The target is prefoldin subunit alpha from a Candidatus Woesearchaeota archaeon.

Target sequence: MTKQPKPQNEQELQQMYMQLQQIDAQISEIDKELRLIEQKRVEFLKLSEDLEKINDSKANSNSFSNVGAGIFAETKLTNTKEFMINVGANTYVKKSLREVQALLNTQSAELEKAEVQLQQNMQMLNMQAQIIQAEMQKSLGM

Starting binder sequence: SKPMSEEEMREAARRLKELKEEGEQTNHLQRVEVDDDDGDEVYTTGSPEAARLLMKLAREFKRSGNLALAKLLFAEDDGFFFFLVN

Predicted starting complex, target first:
């Protein structure tokens, strides 16, 4: 049998292992948040494009709107230049395409800031995990 | 058109929460007259009082620049409220 290295402190090694597990869980949550942010940014881009298409369309053109279960009602957009925006408390404000796109751009910029912060947090967590892994290896090799 | 104090803004936000919890909605948009320097056209499917309070608070936060208080009081809102205060 090979000689067995002296354990440094089994409580300390168990605490380091638990710290690594907590860091892994935090990285997983950050990754999930980053995916949700990306999905929302893509959604805002598509919305801005769809609003522009409406704004460029001819008012009072006939269309069909789905009222449910594949049943459509004939409709037309009487105003393609202004939109109603829900601002909370069942309150709506009429705004132009340009004003709505400015809102969407502002919200996309806030999401980008949150994304950068989360990426930096993930990088710091990866560095912390590397430090703990190295400390565990040092303790085992003593 | 007097500026609201921070205490008055907190009270208005509490009143707004009460009106939202009372929860009456209609299927129709109702025009609401608001005292708004920007001339916004405002509508509601709920309480006109709630809509007026919301718009008044948005104007006061924009005027005062107190976005920290706005975020504290409206962090959980689902709508585009912060569009009004920028």
């Amino acid at each position: 049998m090979t000689k067995q290295p002296k354990p440094q402190n089994e409580q300390e090694l168990q605490q380091m292992y638990m710290q690594l597990q907590q860091i892994d869980a935090q990285i997983s949550e950050i990754d999930k948040e980053l995916r949700l942010i990306e999905q929302k940014r893509v959604e805002f881009l598509k919305l801005s494009e769809d609003l522009e298409k409406i704004n460029d369309s001819k008012a009072n053109s006939n269309s069909f709107s789905n009222v449910g279960a594949g049943i459509f009602a004939e409709t037309k957009l009487t105003n393609t230049k202004e939109f109603m925006i829900n601002v909370g408390a069942n309150t709506y404000v009429k705004k132009s395409l340009r004003e709505v796109q400015a809102l969407l751009n502002t919200q996309s910029a806030e999401l980008e800031k949150a994304e950068v912060q989360l990426q930096q947090n993930m990088q710091m967590l990866n560095m912390q995990a590397q430090i703990i892994q190295a400390e565990m290896q040092k303790s085992l090799g003593m | 058109s007097k500026p609201m104090s921070e205490e008055e803004m907190r009270e208005a936000a509490r009143r707004l929460k009460e009106l939202k919890e009372e929860g009456e909605q209609t299927n129709h948009l109702q025009r609401v007259e608001v005292d708004d320097d920007d001339g916004d056209e405002v509508y509601t499917t709920g309480s006109p009082e709630a809509a007026r309070l919301l718009m008044k608070l948005a104007r006061e936060f924009k005027r005062s620049g107190n976005l920290a208080l706005a975020k504290l009081l409206f962090a959980e809102d689902d709508g585009f409220f912060f569009f009004l205060v920028n």

All structures here, and every gain, loss or tie in binding, are computed rather than measured.

## Mutant 1

Editing the binder's threonine 45, alanine 51 and phenylalanine 80, each to leucine, gives a large predicted decrease in binding. In the parent, Thr45 makes a backbone hydrogen bond with target Asn90, Ala51 sits against target Thr91, and Phe80 lies on target Ile85, Leu103 and Gln107. The mutant cannot be placed reliably on the target. Crowding at 51 or lost aromatic surface at 80 could be responsible.

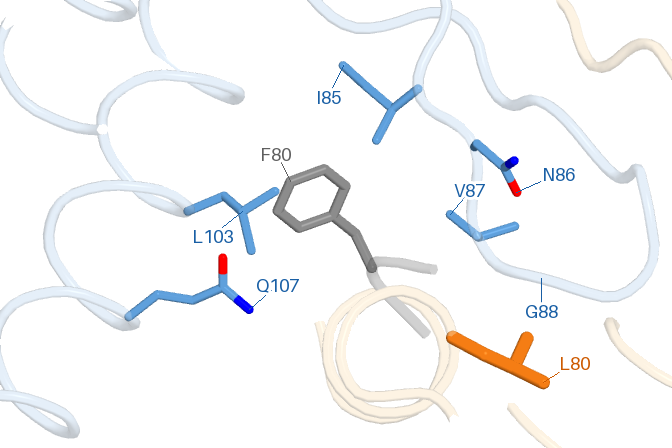
Phenylalanine 80 to leucine, overlaid on the parent's pose by target Ile85 to Gly88, Leu103 and Gln107, with the old side chain gray, the new one orange and target residues blue. Only one of the repeated predictions is pictured each time, with dashes for its possible hydrogen bonds; the text follows the consensus of the predictions, so the two can differ.

## Mutant 2

For leucine 29 to glutamine with glutamate 41 to histidine, we'd expect weaker binding than the parent's. Binder loop residue 29 stops touching target Tyr92. His41 keeps the backbone hydrogen bond to target Lys94 but loses glutamate's packing and salt bridge there, a plausible cost of replacing an acid with a mostly neutral ring.

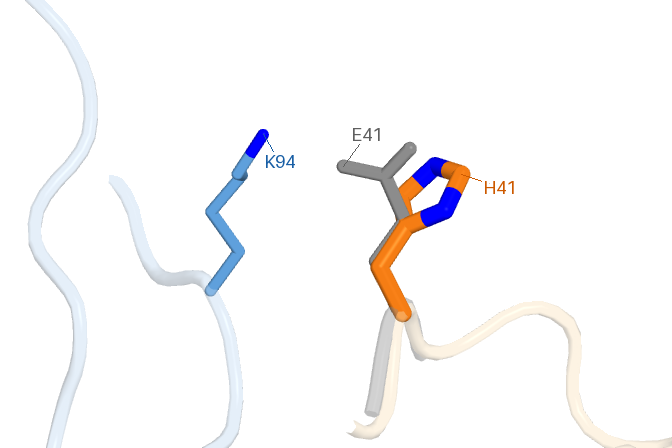
Glutamate 41 to histidine, with target Lys94.

## Mutant 3

When tyrosine 43 to glutamate, phenylalanine 83 to tyrosine and leucine 84 to valine are modeled, the complex is destabilized. On the binder's strand, Glu43 keeps tyrosine's contacts with target Met84 and Tyr92. In the fourth helix, Tyr83 leaves target Lys95 and Glu99 and only grazes Leu103, while the shorter Val84 no longer reaches target Val87. Binder Asp40 also loses its salt bridge to target Lys95, so the damage appears widespread.

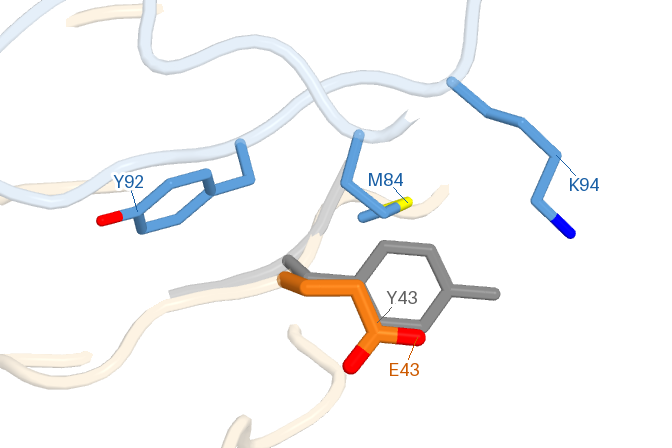
Tyrosine 43 to glutamate, with target Met84, Tyr92 and Lys94.

## Mutant 4

With leucine 29 to proline, glycine 79 to glutamate and phenylalanine 82 to alanine, the binder is predicted to hold the target more tightly. Pro29 gives up target Tyr92, and Glu79, like the glycine, only skims the target. Phe82 had no stable contact, but Ala82 rests on target Leu103 and Thr106. Binder Phe83 gains target Val87 as Phe80 loses much of its hold. A small residue at 82 may let the fourth helix settle differently, though no edit is isolated. This mutant becomes the parent.

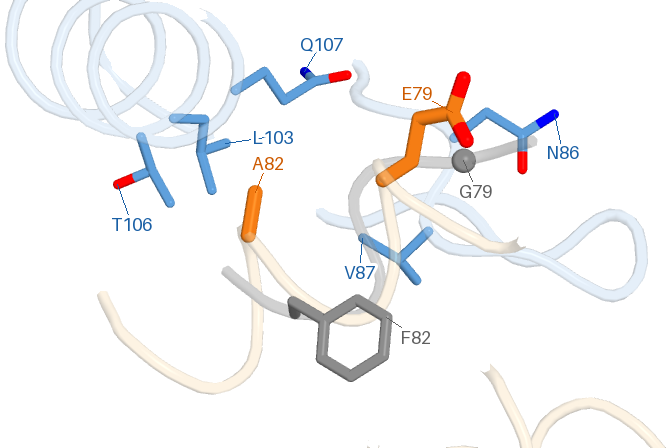
Glycine 79 to glutamate and phenylalanine 82 to alanine, with the old binder overlaid on the new pose, by target Asn86, Val87, Leu103, Thr106 and Gln107.

## Mutant 5

The predicted effect of tyrosine 43 to histidine and asparagine 86 to glutamine is a decrease in binding. His43 retains target Met84 and Tyr92. The binder's terminal Asn86 packed on target Ala102 and Leu103 and hydrogen-bonded to Thr106, whereas the longer Gln86 just brushes Thr106. Binder Ala82 loses its contacts too, suggesting that this end of the binder sits less snugly.

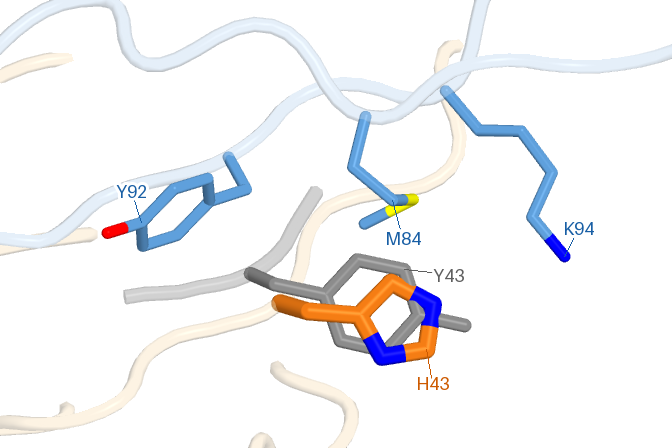
Tyrosine 43 to histidine, with target Met84, Tyr92 and Lys94.

## Mutant 6

For glutamine 25 to proline with aspartate 78 to proline, we'd expect binding on par with the parent's. Binder positions 25 and 78 go from packing on target Asn90 and Gln107, respectively, to faint contact, and binder Lys20 leaves target Ala89. These contacts may be worth little, or proline's rigidity may offset their loss. The parent stays.

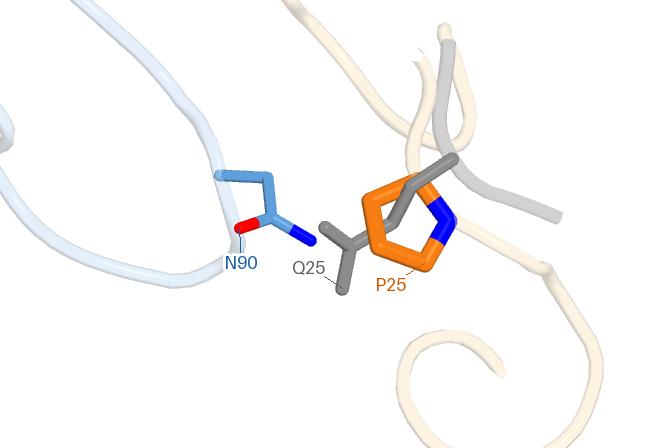
Glutamine 25 to proline, with target Asn90.

## Mutant 7

Modeling glutamate 41 to lysine, tyrosine 43 to asparagine and leucine 54 to valine greatly destabilizes the complex. No dependable pose emerges. Lys41 replaces the salt-bridge partner of target Lys94 with a like charge. The other edits shrink the side chains that covered target Met84 and the Val87, Gly88 and Thr91 patch. Any of these could contribute.

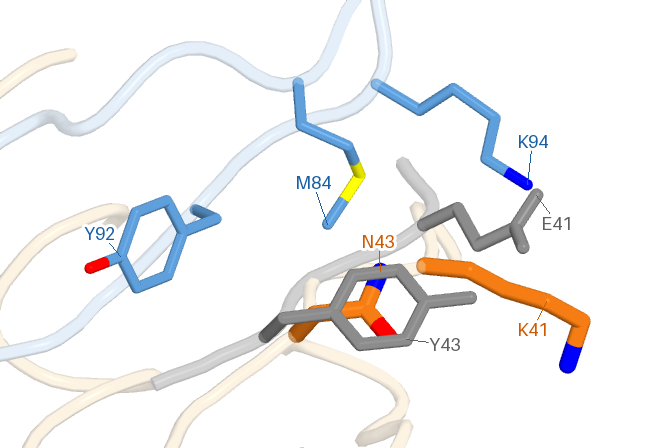
Tyrosine 43 to asparagine and glutamate 41 to lysine, with target Met84, Tyr92 and Lys94.

## Mutant 8

With leucine 16 to arginine and leucine 54 to valine, the binder is predicted to bind more loosely. Arg16, in the first helix, still meets target Ala89. Val54, in the second, keeps target Val87 and Thr91 but misses Gly88, and binder Met55 slips off Thr91. Glycine leaves room for a partner's side chain, and valine may be too short to fill it.

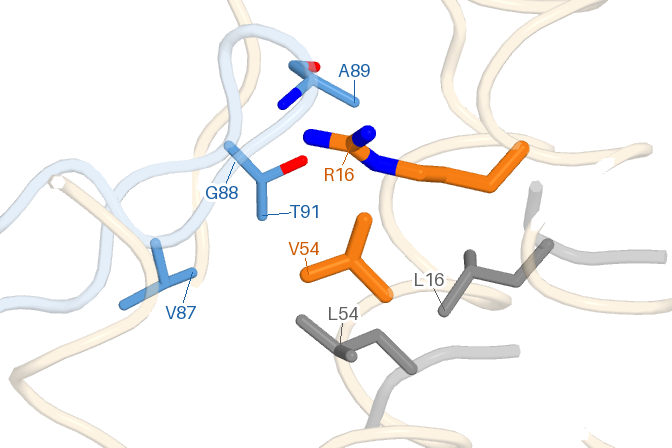
Leucine 54 to valine and leucine 16 to arginine, with target Val87, Gly88, Ala89 and Thr91.

## Mutant 9

Threonine 44 to aspartate with leucine 54 to isoleucine lowers predicted binding. Asp44 loses threonine's hydrogen bond to the backbone of target Asn90, although binder Thr45 picks one up. Ile54 touches target Gly88 and Thr91 but not Val87. Isoleucine matches leucine in size but branches earlier, so shape may matter here as well as hydrophobicity.

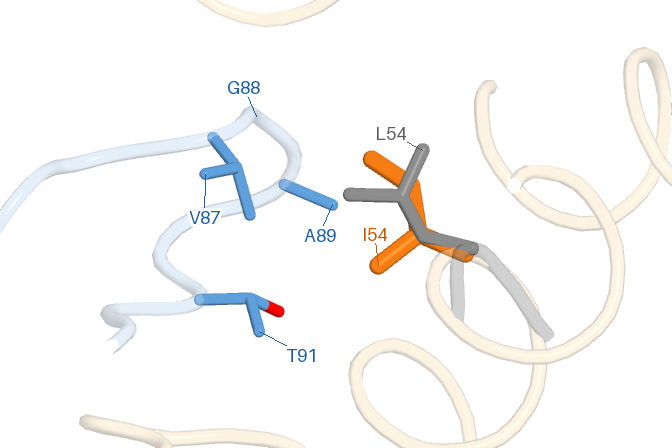
Leucine 54 to isoleucine, with target Val87, Gly88, Ala89 and Thr91.

## Mutant 10

For tyrosine 43 to histidine, alanine 51 to asparagine and asparagine 86 to isoleucine, we'd expect much weaker binding than the parent's. The mutant's position on the target is uncertain. Ile86 lacks the amide that could hydrogen-bond to target Thr106, and Asn51 needs more room against target Thr91. His43 kept its contacts in mutant 5, which casts suspicion on the other edits. As in mutant 1, enlarging Ala51 coincides with losing a clear pose.

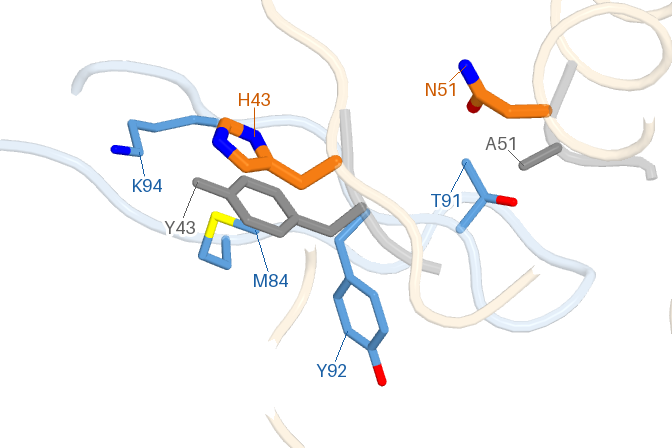
Tyrosine 43 to histidine and alanine 51 to asparagine, with target Met84, Thr91, Tyr92 and Lys94.

## Mutant 11

When valine 42 to leucine and leucine 54 to serine are modeled, the complex is strongly destabilized. On the binder's strand, Leu42 packs on target Thr91, which valine only grazed. Ser54 hydrogen-bonds to that threonine but abandons target Val87 and Gly88, and binder Glu41 loses its backbone bond to target Lys94. The new polar contact seems a poor trade for nonpolar packing.

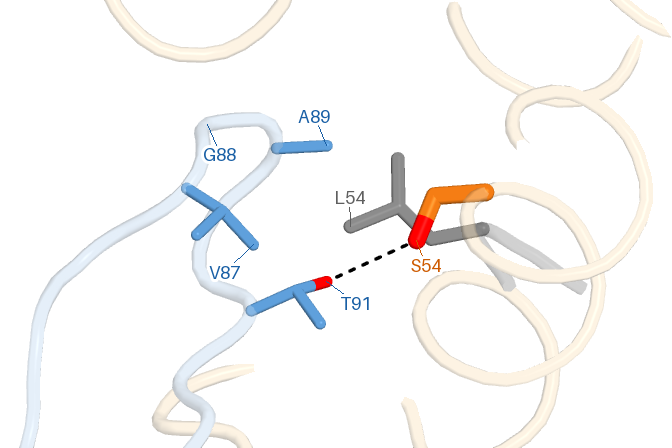
Leucine 54 to serine, with target Val87, Gly88, Ala89 and Thr91.

## Mutant 12

With glutamine 25 to asparagine and leucine 54 to phenylalanine, the binder is expected to grip less tightly. Asn25 trades packing on target Asn90 for a hydrogen bond. Phe54 keeps leucine's partners and adds target Ala89, yet binder Ala82, Phe83 and Asn86 lose target Thr106, Val93 and Ala102, respectively. The larger ring may gain locally while displacing the fourth helix.

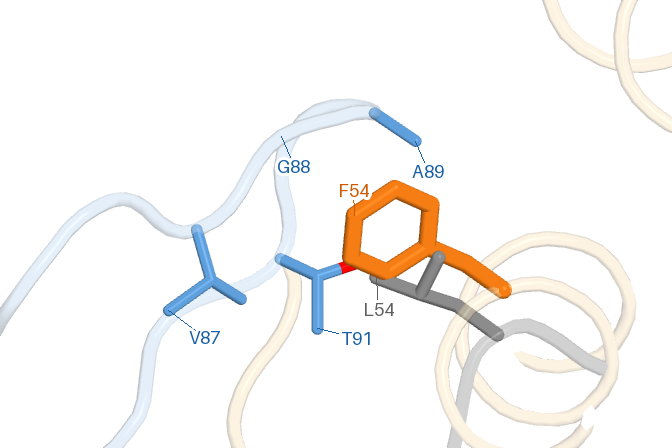
Leucine 54 to phenylalanine, with target Val87, Gly88, Ala89 and Thr91.

## Mutant 13

Aspartate 40 to glutamine with valine 42 to isoleucine leaves predicted binding about unchanged. Gln40 still rests on target Val93 but loses the salt bridge to Lys95. Ile42, like valine, only skims target Thr91 to Val93. New packing elsewhere, including binder Pro29 on target Met84, may offset the losses, and the bridge looks dispensable. The parent stays.

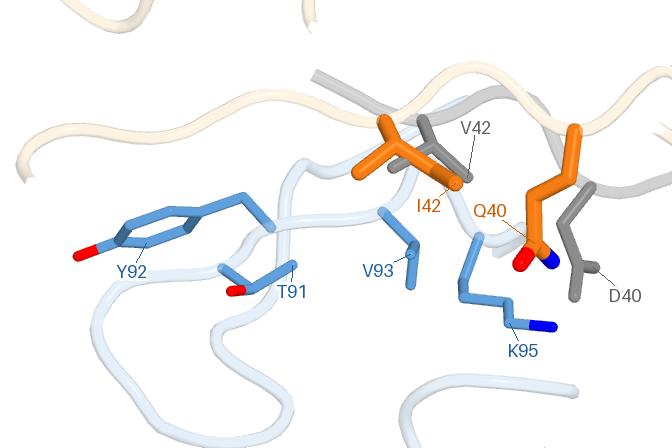
Aspartate 40 to glutamine and valine 42 to isoleucine, with target Thr91, Tyr92, Val93 and Lys95.

## Mutant 14

For lysine 20 to valine with lysine 62 to arginine, we'd expect stronger binding than the parent's. Val20 packs on target Ala89 as lysine did, and binder position 62 has no lasting target contact before or after. A nonpolar side chain may suit alanine's methyl group better, but the contacts don't explain the gain. This mutant becomes the parent.

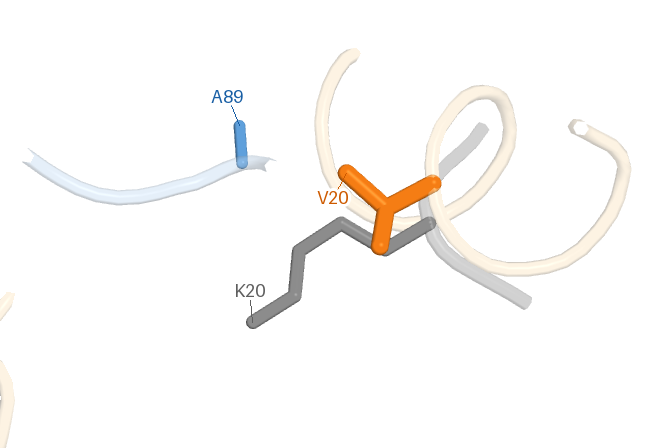
Lysine 20 to valine, with target Ala89.

## Mutant 15

Modeling aspartate 77 to methionine and valine 85 to leucine destabilizes the complex. Binder loop position 77 goes from no regular contact to brushing target Gly88 and Ala89. Leu85 loses valine's packing on target Thr106, and binder Ala82 comes off target Leu103 and Thr106. The fourth helix gains other contacts, but apparently in a less favorable arrangement.

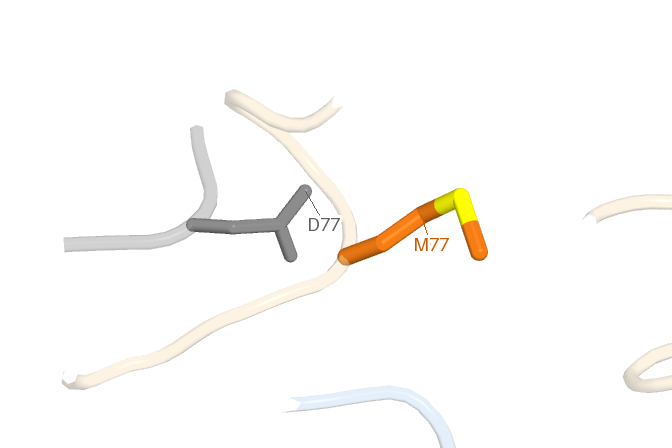
Aspartate 77 to methionine, with the old binder overlaid on the new pose and no target residue near enough to draw.

## Mutant 16

With tyrosine 43 to phenylalanine and leucine 54 to serine, the binder is predicted to bind more loosely. Phe43 keeps target Met84 and Tyr92 and adds packing on Lys94. Ser54 again swaps its nonpolar contacts for a hydrogen bond to target Thr91. Serine is the likelier cause, although the milder drop than in mutant 11 suggests that the accompanying edits or the parent also matter.

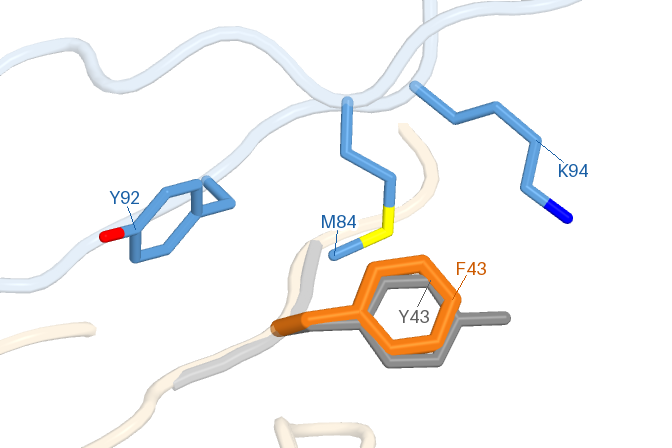
Tyrosine 43 to phenylalanine, with target Met84, Tyr92 and Lys94.

## Mutant 17

Glutamate 76 to aspartate with aspartate 78 to proline increases predicted binding. Binder position 76 still has no stable target contact, and 78 still only grazes target Gln107. Elsewhere, binder Leu16, Pro29 and Glu79 gain packing on target Ala89, Met84 and Asn86, respectively, while binder Asp40 and Phe83 shed some. Proline may steady the start of the fourth helix, but it brought no net gain in mutant 6 and cannot take sole credit. This mutant is carried forward.

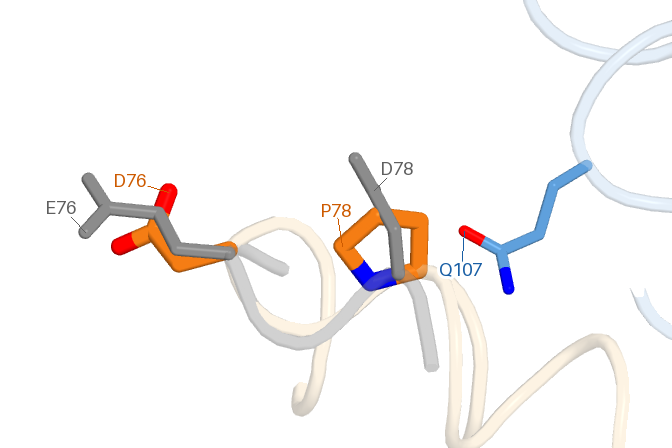
Aspartate 78 to proline and glutamate 76 to aspartate, with target Gln107.

## What the target wants

The best design is mutant 17, which also carries the edits of mutants 4 and 14 and is predicted to bind far better than the starting binder.

Final binder sequence: SKPMSEEEMREAARRLKELVEEGEQTNHPQRVEVDDDDGDEVYTTGSPEAARLLMKLAREFRRSGNLALAKLLFADDPEFFAFLVN

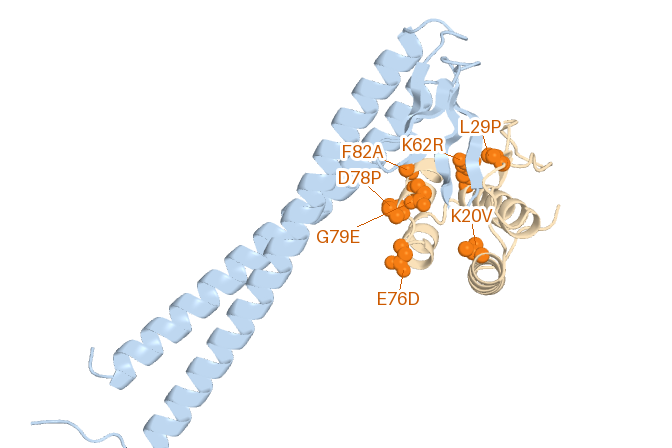
The whole final complex, with the target pale blue, the binder pale orange and side chains that differ from the start as orange spheres.

The predictions favor a binder that pairs its backbone with target Asn90, Tyr92 and Lys94, here through Thr45, Tyr43 and Glu41. They favor keeping an acid at binder position 41 for target Lys94 and tyrosine at 43 over target Met84. The salt bridge from binder Asp40 to target Lys95 seems less important.

Around the target's Val87 to Thr91 turn, they favor closely fitted nonpolar side chains on the binder: leucine at 54, alanine at 51, and Leu16 and Val20 against target Ala89. Every mutant replacing Leu54 or Tyr43 loses predicted binding, though each carries other edits too.

Against the target helix bearing Leu103 and Thr106, they favor the binder's compact Ala82, Val85 and hydrogen-bonding Asn86, with Phe83 covering target Val87 and Val93 nearby. They disfavor added bulk at binder positions 51, 85 and 86, a positive charge at 41, and trading the packing at 54 for a hydrogen bond.